# Designing a minibinder against an HxlR family regulator

This site poses a problem of mixed chemistry: nonpolar side chains on the target's helices lie among charged ones, with a proline-rich loop nearby. A binder must cover the greasy surface while accommodating the charges. The target is an HxlR family transcriptional regulator from Bacteroidota, possibly one domain of it.

Target sequence: MPVVIACRQNMIAIQDTLDVISGKWRIPIIVCLTMRPELSFTELKEELVYISAKVLSAELRFMEENNLVSREVKKTTTLTVKYSLTAYGRTLERLLFSLMDWGLTHRVQITGKQALEVSNEDYINALRANLPPVVPGIV

Starting minibinder, 76 residues: RSLLDDPDERFAYGYDLFVDARELVERAMAPLDDAGDDGPAGRAIRAALRAFMEEAEEDFREIFREWLEVNYGPDR

Structure prediction before any mutation:
Amino acid sequence: MPVVIACRQNMIAIQDTLDVISGKWRIPIIVCLTMRPELSFTELKEELVYISAKVLSAELRFMEENNLVSREVKKTTTLTVKYSLTAYGRTLERLLFSLMDWGLTHRVQITGKQALEVSNEDYINALRANLPPVVPGIV
Amino acid sequence: RSLLDDPDERFAYGYDLFVDARELVERAMAPLDDAGDDGPAGRAIRAALRAFMEEAEEDFREIFREWLEVNYGPDR
């Protein structure tokens, strides 16, 4: 295949990616479901705070149609609908971090202001301090 | 004070650390689930891993809420 056809296919793929992650609420919804799997519509709306129910409903439908989110009816005491990222949807998690990292780097380039260097040690230490001990002999 | 003062920086690093912690716990939990270890030690380790994830979720939720306020709040 000529290189020109391959380049056009890559541009179409880039547009597909942008269509998936574009939109005011797309990324916040993905992050919310990364943080907490199996959330109801009401729980998602509460976590996202400023989103309208109409917008949240439309976003979840779009994500479900694109196999990023699964919708499950849980039959316990009452019928409850829960939303989760699919395995395919979880593949976006690292892409989103790469975008965030690039954006922070870009901000430094444009403003000339160094983003405060995060001591990953402080953040890692806080998370690791709460990590349960992997101890074979807890009495 | 000035470390992690930027909500976008806290969000990006918090997200990355949260994803790493989730994967670490998933890997630690899998052998316990496979072994079906319901003895006192196995129950204690699983409870500790769940408690760690609950704390990690709560910590990152605070970061996420702050980020939402800055970027999606009424003044945006």

All structures and binding effects described here are computed, not measured. Each design is made from, and compared with, the best so far, called the reference.

## E9A+L17G

The starting binder's Glu9 rests against target Leu104, and its Leu17 against target Tyr123 and Leu127. The design ranks far lower, with no reliable pose. Glycine removes a nonpolar side chain and favors helices poorly, making L17G a plausible cause, though it is not tested alone.

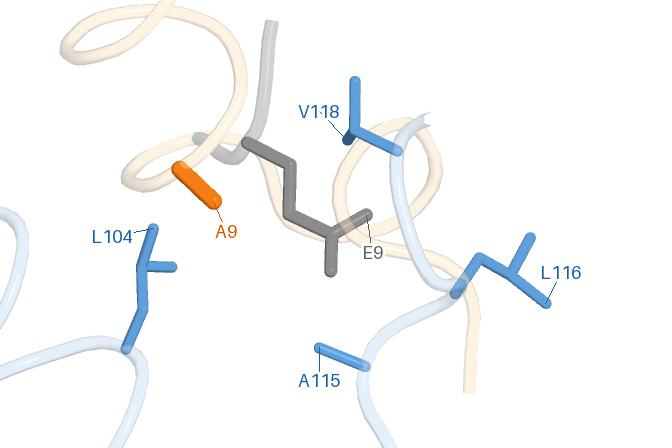
E9A overlaid on the reference pose near target Leu104 and Ala115, with old side chains gray, new ones orange and target residues blue. Only one of the repeated predictions is pictured each time, with dashes for its possible hydrogen bonds; the text counts only contacts that most of the models share.

## Y13E+L17Q+F60N

Binder Tyr13 grazes target Asn120 and Tyr123, Leu17 meets target Tyr123 and Leu127, and Phe60 covers target Val31 and Met35. These mutations are predicted to impair binding severely, and the complex cannot be placed with confidence. Polar replacements probably suit these largely nonpolar surfaces poorly.

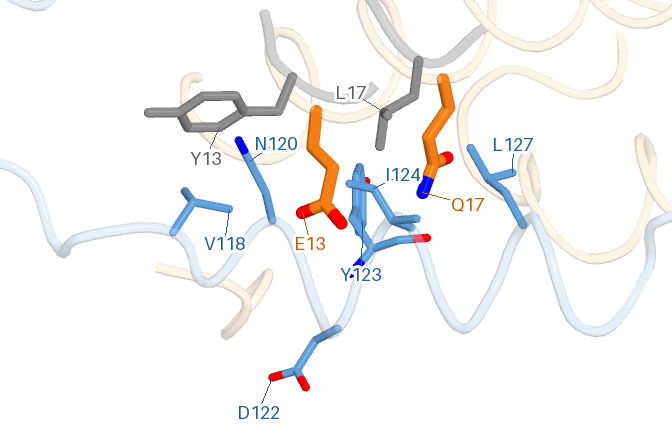
Y13E and L17Q overlaid on the reference pose near target Asn120, Tyr123 and Leu127.

## L4F+F11Y+D59Q

Binder Leu4 touches target Val118, Phe11 lies against target Val31 and Met100, and Asp59 has no consistent partner. The result ranks far lower and lacks a dependable pose. Burying a tyrosine hydroxyl between nonpolar residues could be costly, but the other mutations may contribute.

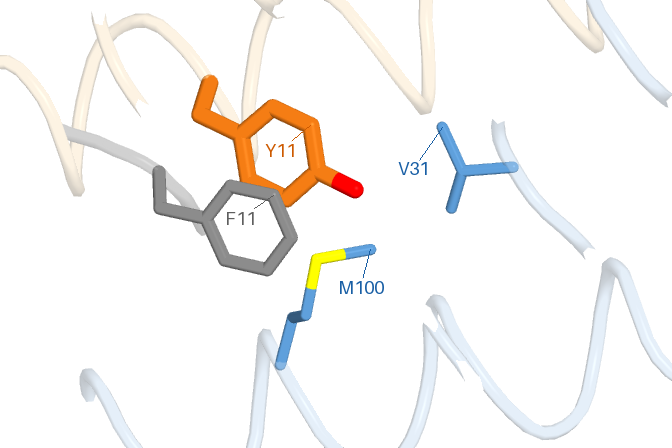
F11Y with target Val31 and Met100.

## D16E+D20E+L24Y

On the binder's first helix, Asp16 contacts target Phe97, Asp20 brushes target Arg94, and Leu24 meets target Leu131. This design ranks higher and becomes the reference.

Glu16 stays on Phe97, while the longer Glu20 forms a salt bridge with target Arg128. Tyr24 lies against target Pro132 and hydrogen-bonds to the backbone of Pro133. Aromatic rings pair well with proline, which may help, although credit belongs to the set.

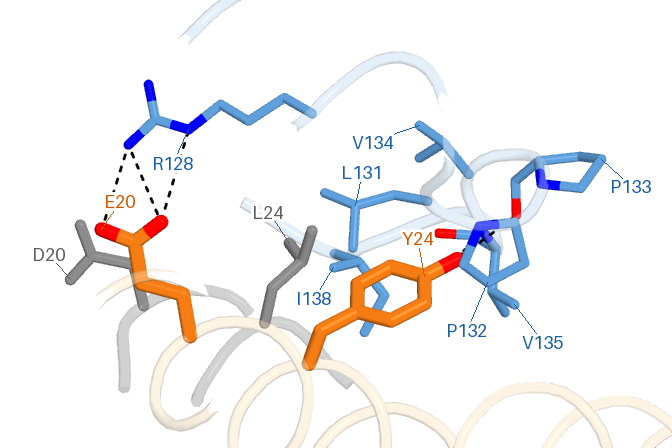
L24Y and D20E with target Arg128, Pro132 and Pro133.

## L68I+Y72E

Binder Leu68 contacts target Pro28 and Leu48. Binder Tyr72 covers target Lys24, Trp25 and Pro28 and hydrogen-bonds to the Lys24 backbone. Predicted binding is greatly impaired, with no trustworthy pose. Glutamate probably cannot replace the ring's broad contact, and branched isoleucine may fit the helix less well.

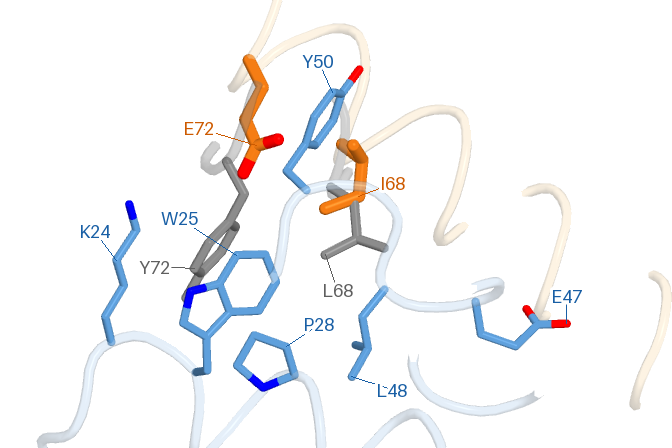
Y72E and L68I overlaid on the reference pose near target Lys24, Trp25, Pro28 and Leu48.

## R1K+A21M+E57S

Binder Arg1 has no stable contact, Ala21 skims target Leu131, and Glu57 forms a salt bridge with target Arg36. The design ranks far lower, and its placement is uncertain. These few contacts do not explain so large a drop.

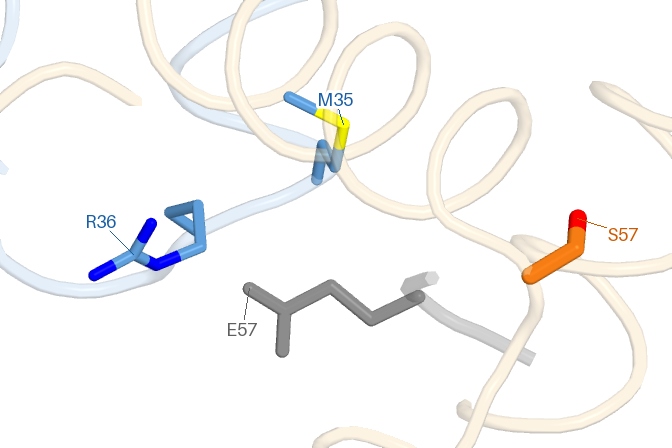
E57S overlaid on the reference pose near target Met35 and Arg36.

## Y15D+E57L+E69D

Binder Tyr15 reaches target Val31, Thr34, Glu93, Leu96, Phe97 and Met100, hydrogen-bonding to Thr34. Binder Glu57 pairs with target Arg36, and Glu69 hydrogen-bonds to target Tyr50. The combination is predicted to impair binding sharply and yields no credible pose. Y15D is the likeliest cause, since it puts a small charged group into a mostly nonpolar pocket.

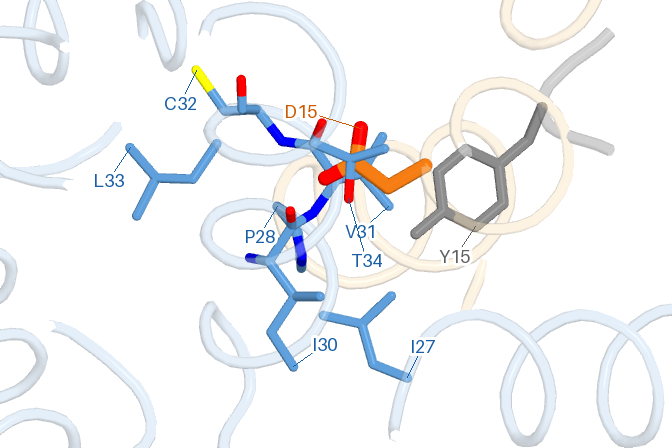
Y15D overlaid on the reference pose near target Ile30, Val31 and Thr34.

## E9A+I45R+E57R

Binder Glu9 touches target Leu104 and Ala115, Ile45 makes no regular contact, and Glu57 pairs with target Arg36. Together the mutations are predicted to improve binding, and all are carried forward.

Ala9 retains Leu104, and Arg45 only grazes target Val135 and Ile138. Arg57 lies along Arg36 despite their like charges and hydrogen-bonds to the backbone of target Met35, perhaps offsetting the lost salt bridge. Evidently position 57 need not be acidic. The reappearance of E9A also points toward L17G in the first design's decline.

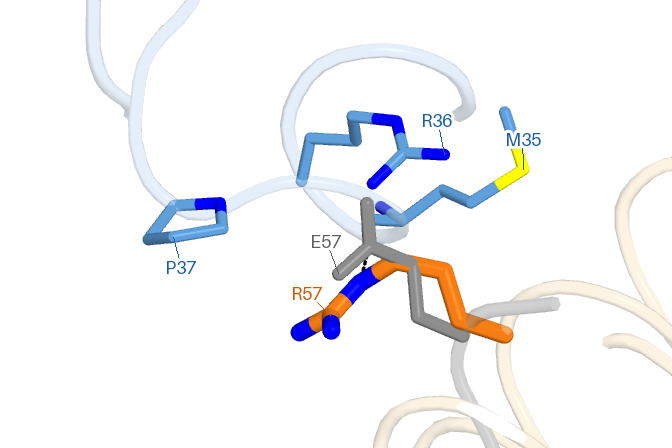
E57R with target Met35, Arg36 and Pro37.

## A21K+P31A

Neither binder Ala21 nor Pro31 touches the target consistently. The pair ranks higher, giving a new reference.

Lys21 brushes target Leu127 and Leu131, and Ala31 still has no partner. Binder Tyr24 regains its contacts with target Pro132 and Pro133. Replacing a proline may steady the first helix, an indirect benefit that this paired change cannot establish.

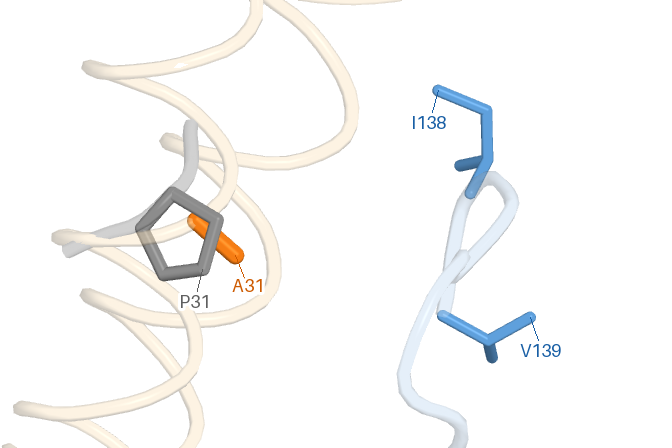
P31A with target Ile138 and Val139.

## R1Y+A9Y+E69D

Binder Arg1 now forms a salt bridge with target Glu117, Ala9 touches target Leu104, and Glu69 hydrogen-bonds to target Tyr50. The ranking is about the same, so the reference stays.

Tyr9 adds target Asn120 and Tyr123, and Asp69 keeps the Tyr50 bond, but the salt bridges from binder positions 1 and 20 disappear. Gains and losses may cancel.

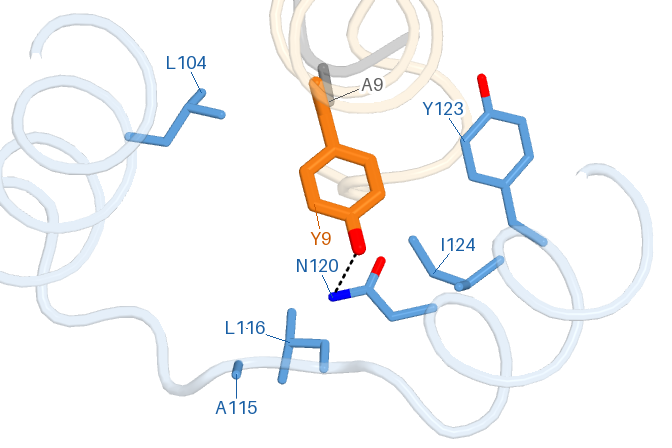
A9Y with target Leu104, Asn120 and Tyr123.

## A9V+R10A

Binder Ala9 rests on target Leu104, while Arg10 has no lasting contact. Predicted binding barely changes, and neither mutation is kept. Val9 still meets Leu104, and the Ala10 backbone hydrogen-bonds to target Tyr123. Position 9 appears to accept several side-chain sizes.

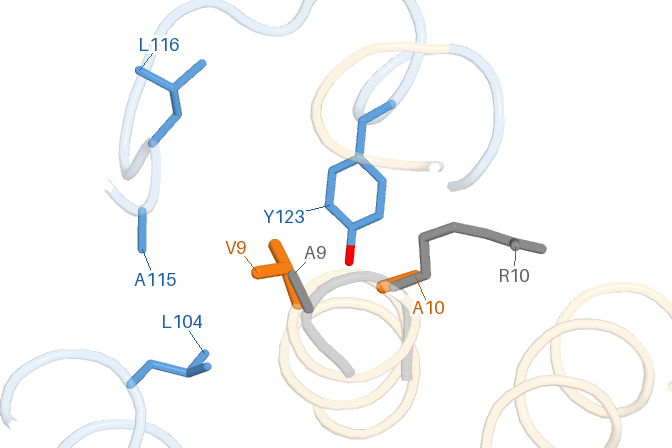
A9V and R10A with target Leu104 and Tyr123.

## F11V+E58D+R61Y

Binder Phe11 covers target Val31 and Met100, Glu58 pairs with target Arg36, and Arg61 touches target Met35 while pairing with Glu47. This design ranks lower and is set aside.

Val11 reaches only Met100, Asp58 loses its partner, and Tyr61 keeps only Met35. Binder Glu54 and Arg65 also lose their salt bridges to target Arg36 and Glu47. Reduced packing and weaker charge pairing could both be responsible.

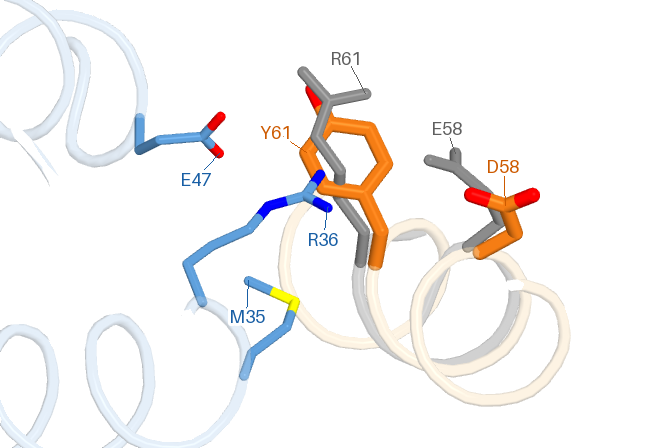
R61Y and E58D with target Met35, Arg36 and Glu47.

## E20Q+A48S+E58S

Binder Glu20 and Glu58 form salt bridges with target Arg128 and Arg36, respectively, and Ala48 has no steady partner. The design ranks about level with the reference, which stands.

Gln20 merely skims target Arg94, and neither serine makes regular contact. Both salt bridges seem dispensable, although a new hydrogen bond from binder Tyr13 to target Asp101 may compensate.

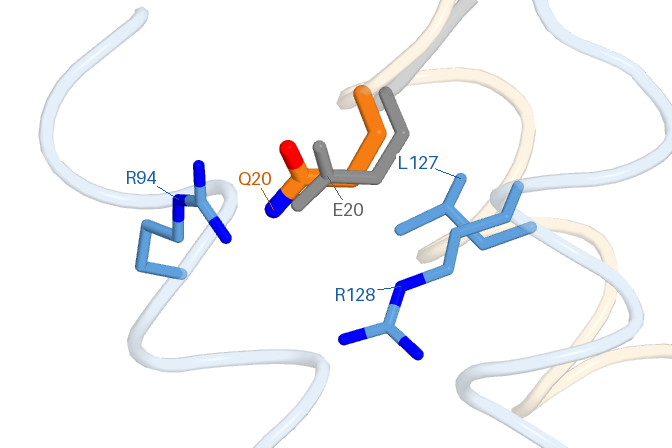
E20Q with target Arg94, Leu127 and Arg128.

## L3K+E16D+Y24W

Binder Leu3 contacts target Tyr123, and Glu16 contacts target Phe97. Binder Tyr24 covers target Pro132 and Val134 and hydrogen-bonds to the Pro133 backbone. Predicted binding is essentially unchanged, and the mutations are not retained.

Lys3 leaves Tyr123, while Asp16 keeps Phe97 and pairs with target Arg94. Trp24 spans target Leu131 through Val134 without the hydrogen bond, suggesting that either ring can serve on this loop.

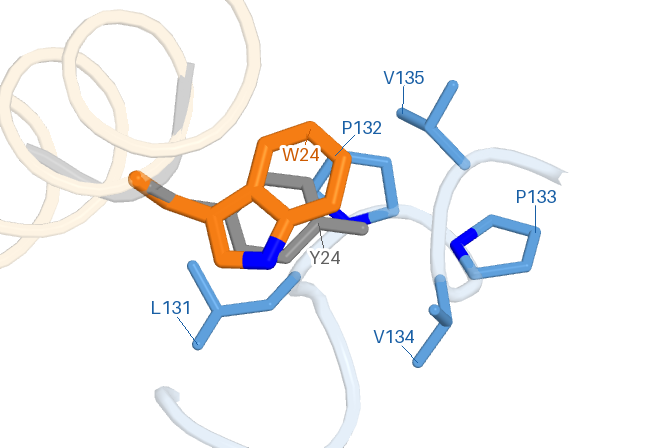
Y24W with the target loop from Leu131 to Val135.

## G14A+Y15F+L17V

Binder Gly14 makes no consistent contact, Tyr15 fills its pocket and hydrogen-bonds to target Thr34, and Leu17 touches target Leu127. The ranking holds roughly steady, leaving the reference in place.

Phe15 preserves the packing without the hydrogen bond. Ala14 and Val17 both meet Leu127, and Val17 also reaches target Arg128. Keeping these positions nonpolar probably preserves the fit.

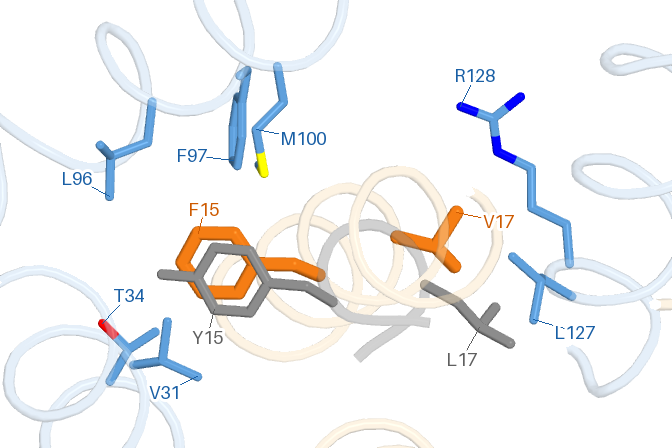
Y15F and L17V with target Val31, Thr34, Phe97, Met100 and Leu127.

## Y15F+A41E

Binder Tyr15 contacts target Val31, Thr34, Leu96, Phe97 and Met100, while Ala41 has no regular partner. This design also ranks about the same and is not adopted.

Phe15 keeps those neighbors and adds target Glu93, and Glu41 makes no steady contact. The ring at position 15 appears to matter more than its hydroxyl.

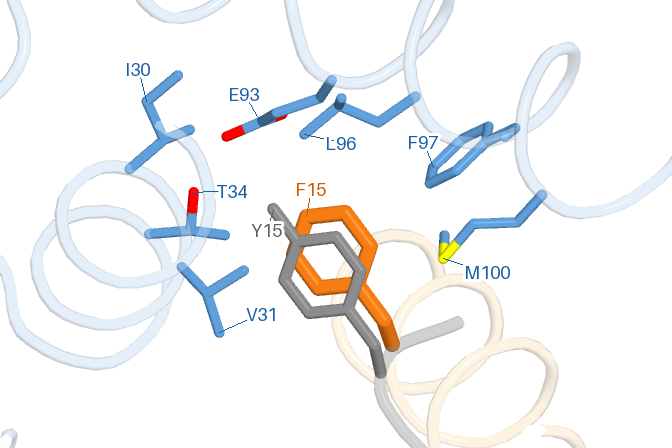
Y15F with target Val31, Thr34, Glu93, Leu96, Phe97 and Met100.

## The resulting binder

The best design carries E9A+D16E+D20E+A21K+L24Y+P31A+I45R+E57R. It ranks far higher than the start, with a confidently predicted interface.

Final sequence: RSLLDDPDARFAYGYELFVEKREYVERAMAALDDAGDDGPAGRARRAALRAFMEEAREDFREIFREWLEVNYGPDR

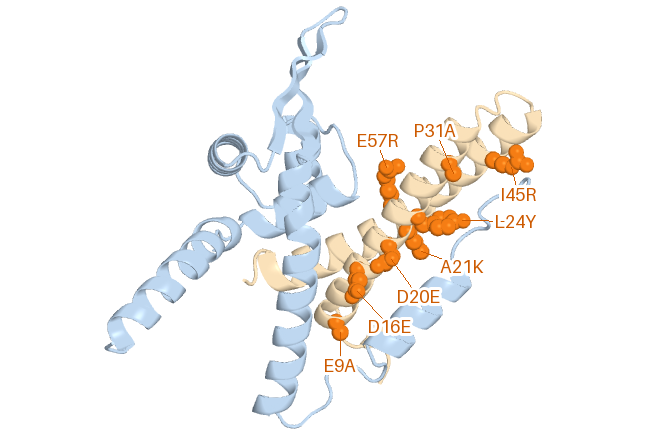
The final complex, with the target pale blue, the binder pale orange and side chains that differ from the start as orange spheres.

## What this target wants

The predictions favor an aromatic core: binder Phe11 and Tyr or Phe at 15 against the target's Val31 and Met100 surface, and Phe60 on target Val31 and Met35. Binder Phe18, Phe64 and Trp67 extend this surface but were never varied. The favored designs also keep Leu or Val at 17 against target Leu127, Tyr or Trp at 24 on the proline-rich loop, and Leu68 and Tyr72 near target Leu48 and Trp25.

Around the core, the predictions support keeping binder Arg61 and Arg65 opposite target Glu47, while positions 9, 20 and 58 look more permissive. Alanine at 31 may help the helix. They argue against small polar or charged replacements at 15, 17, 60 and 72, glycine at 17, and changing Phe11. Because mutations were made in groups, each of these preferences remains an inference.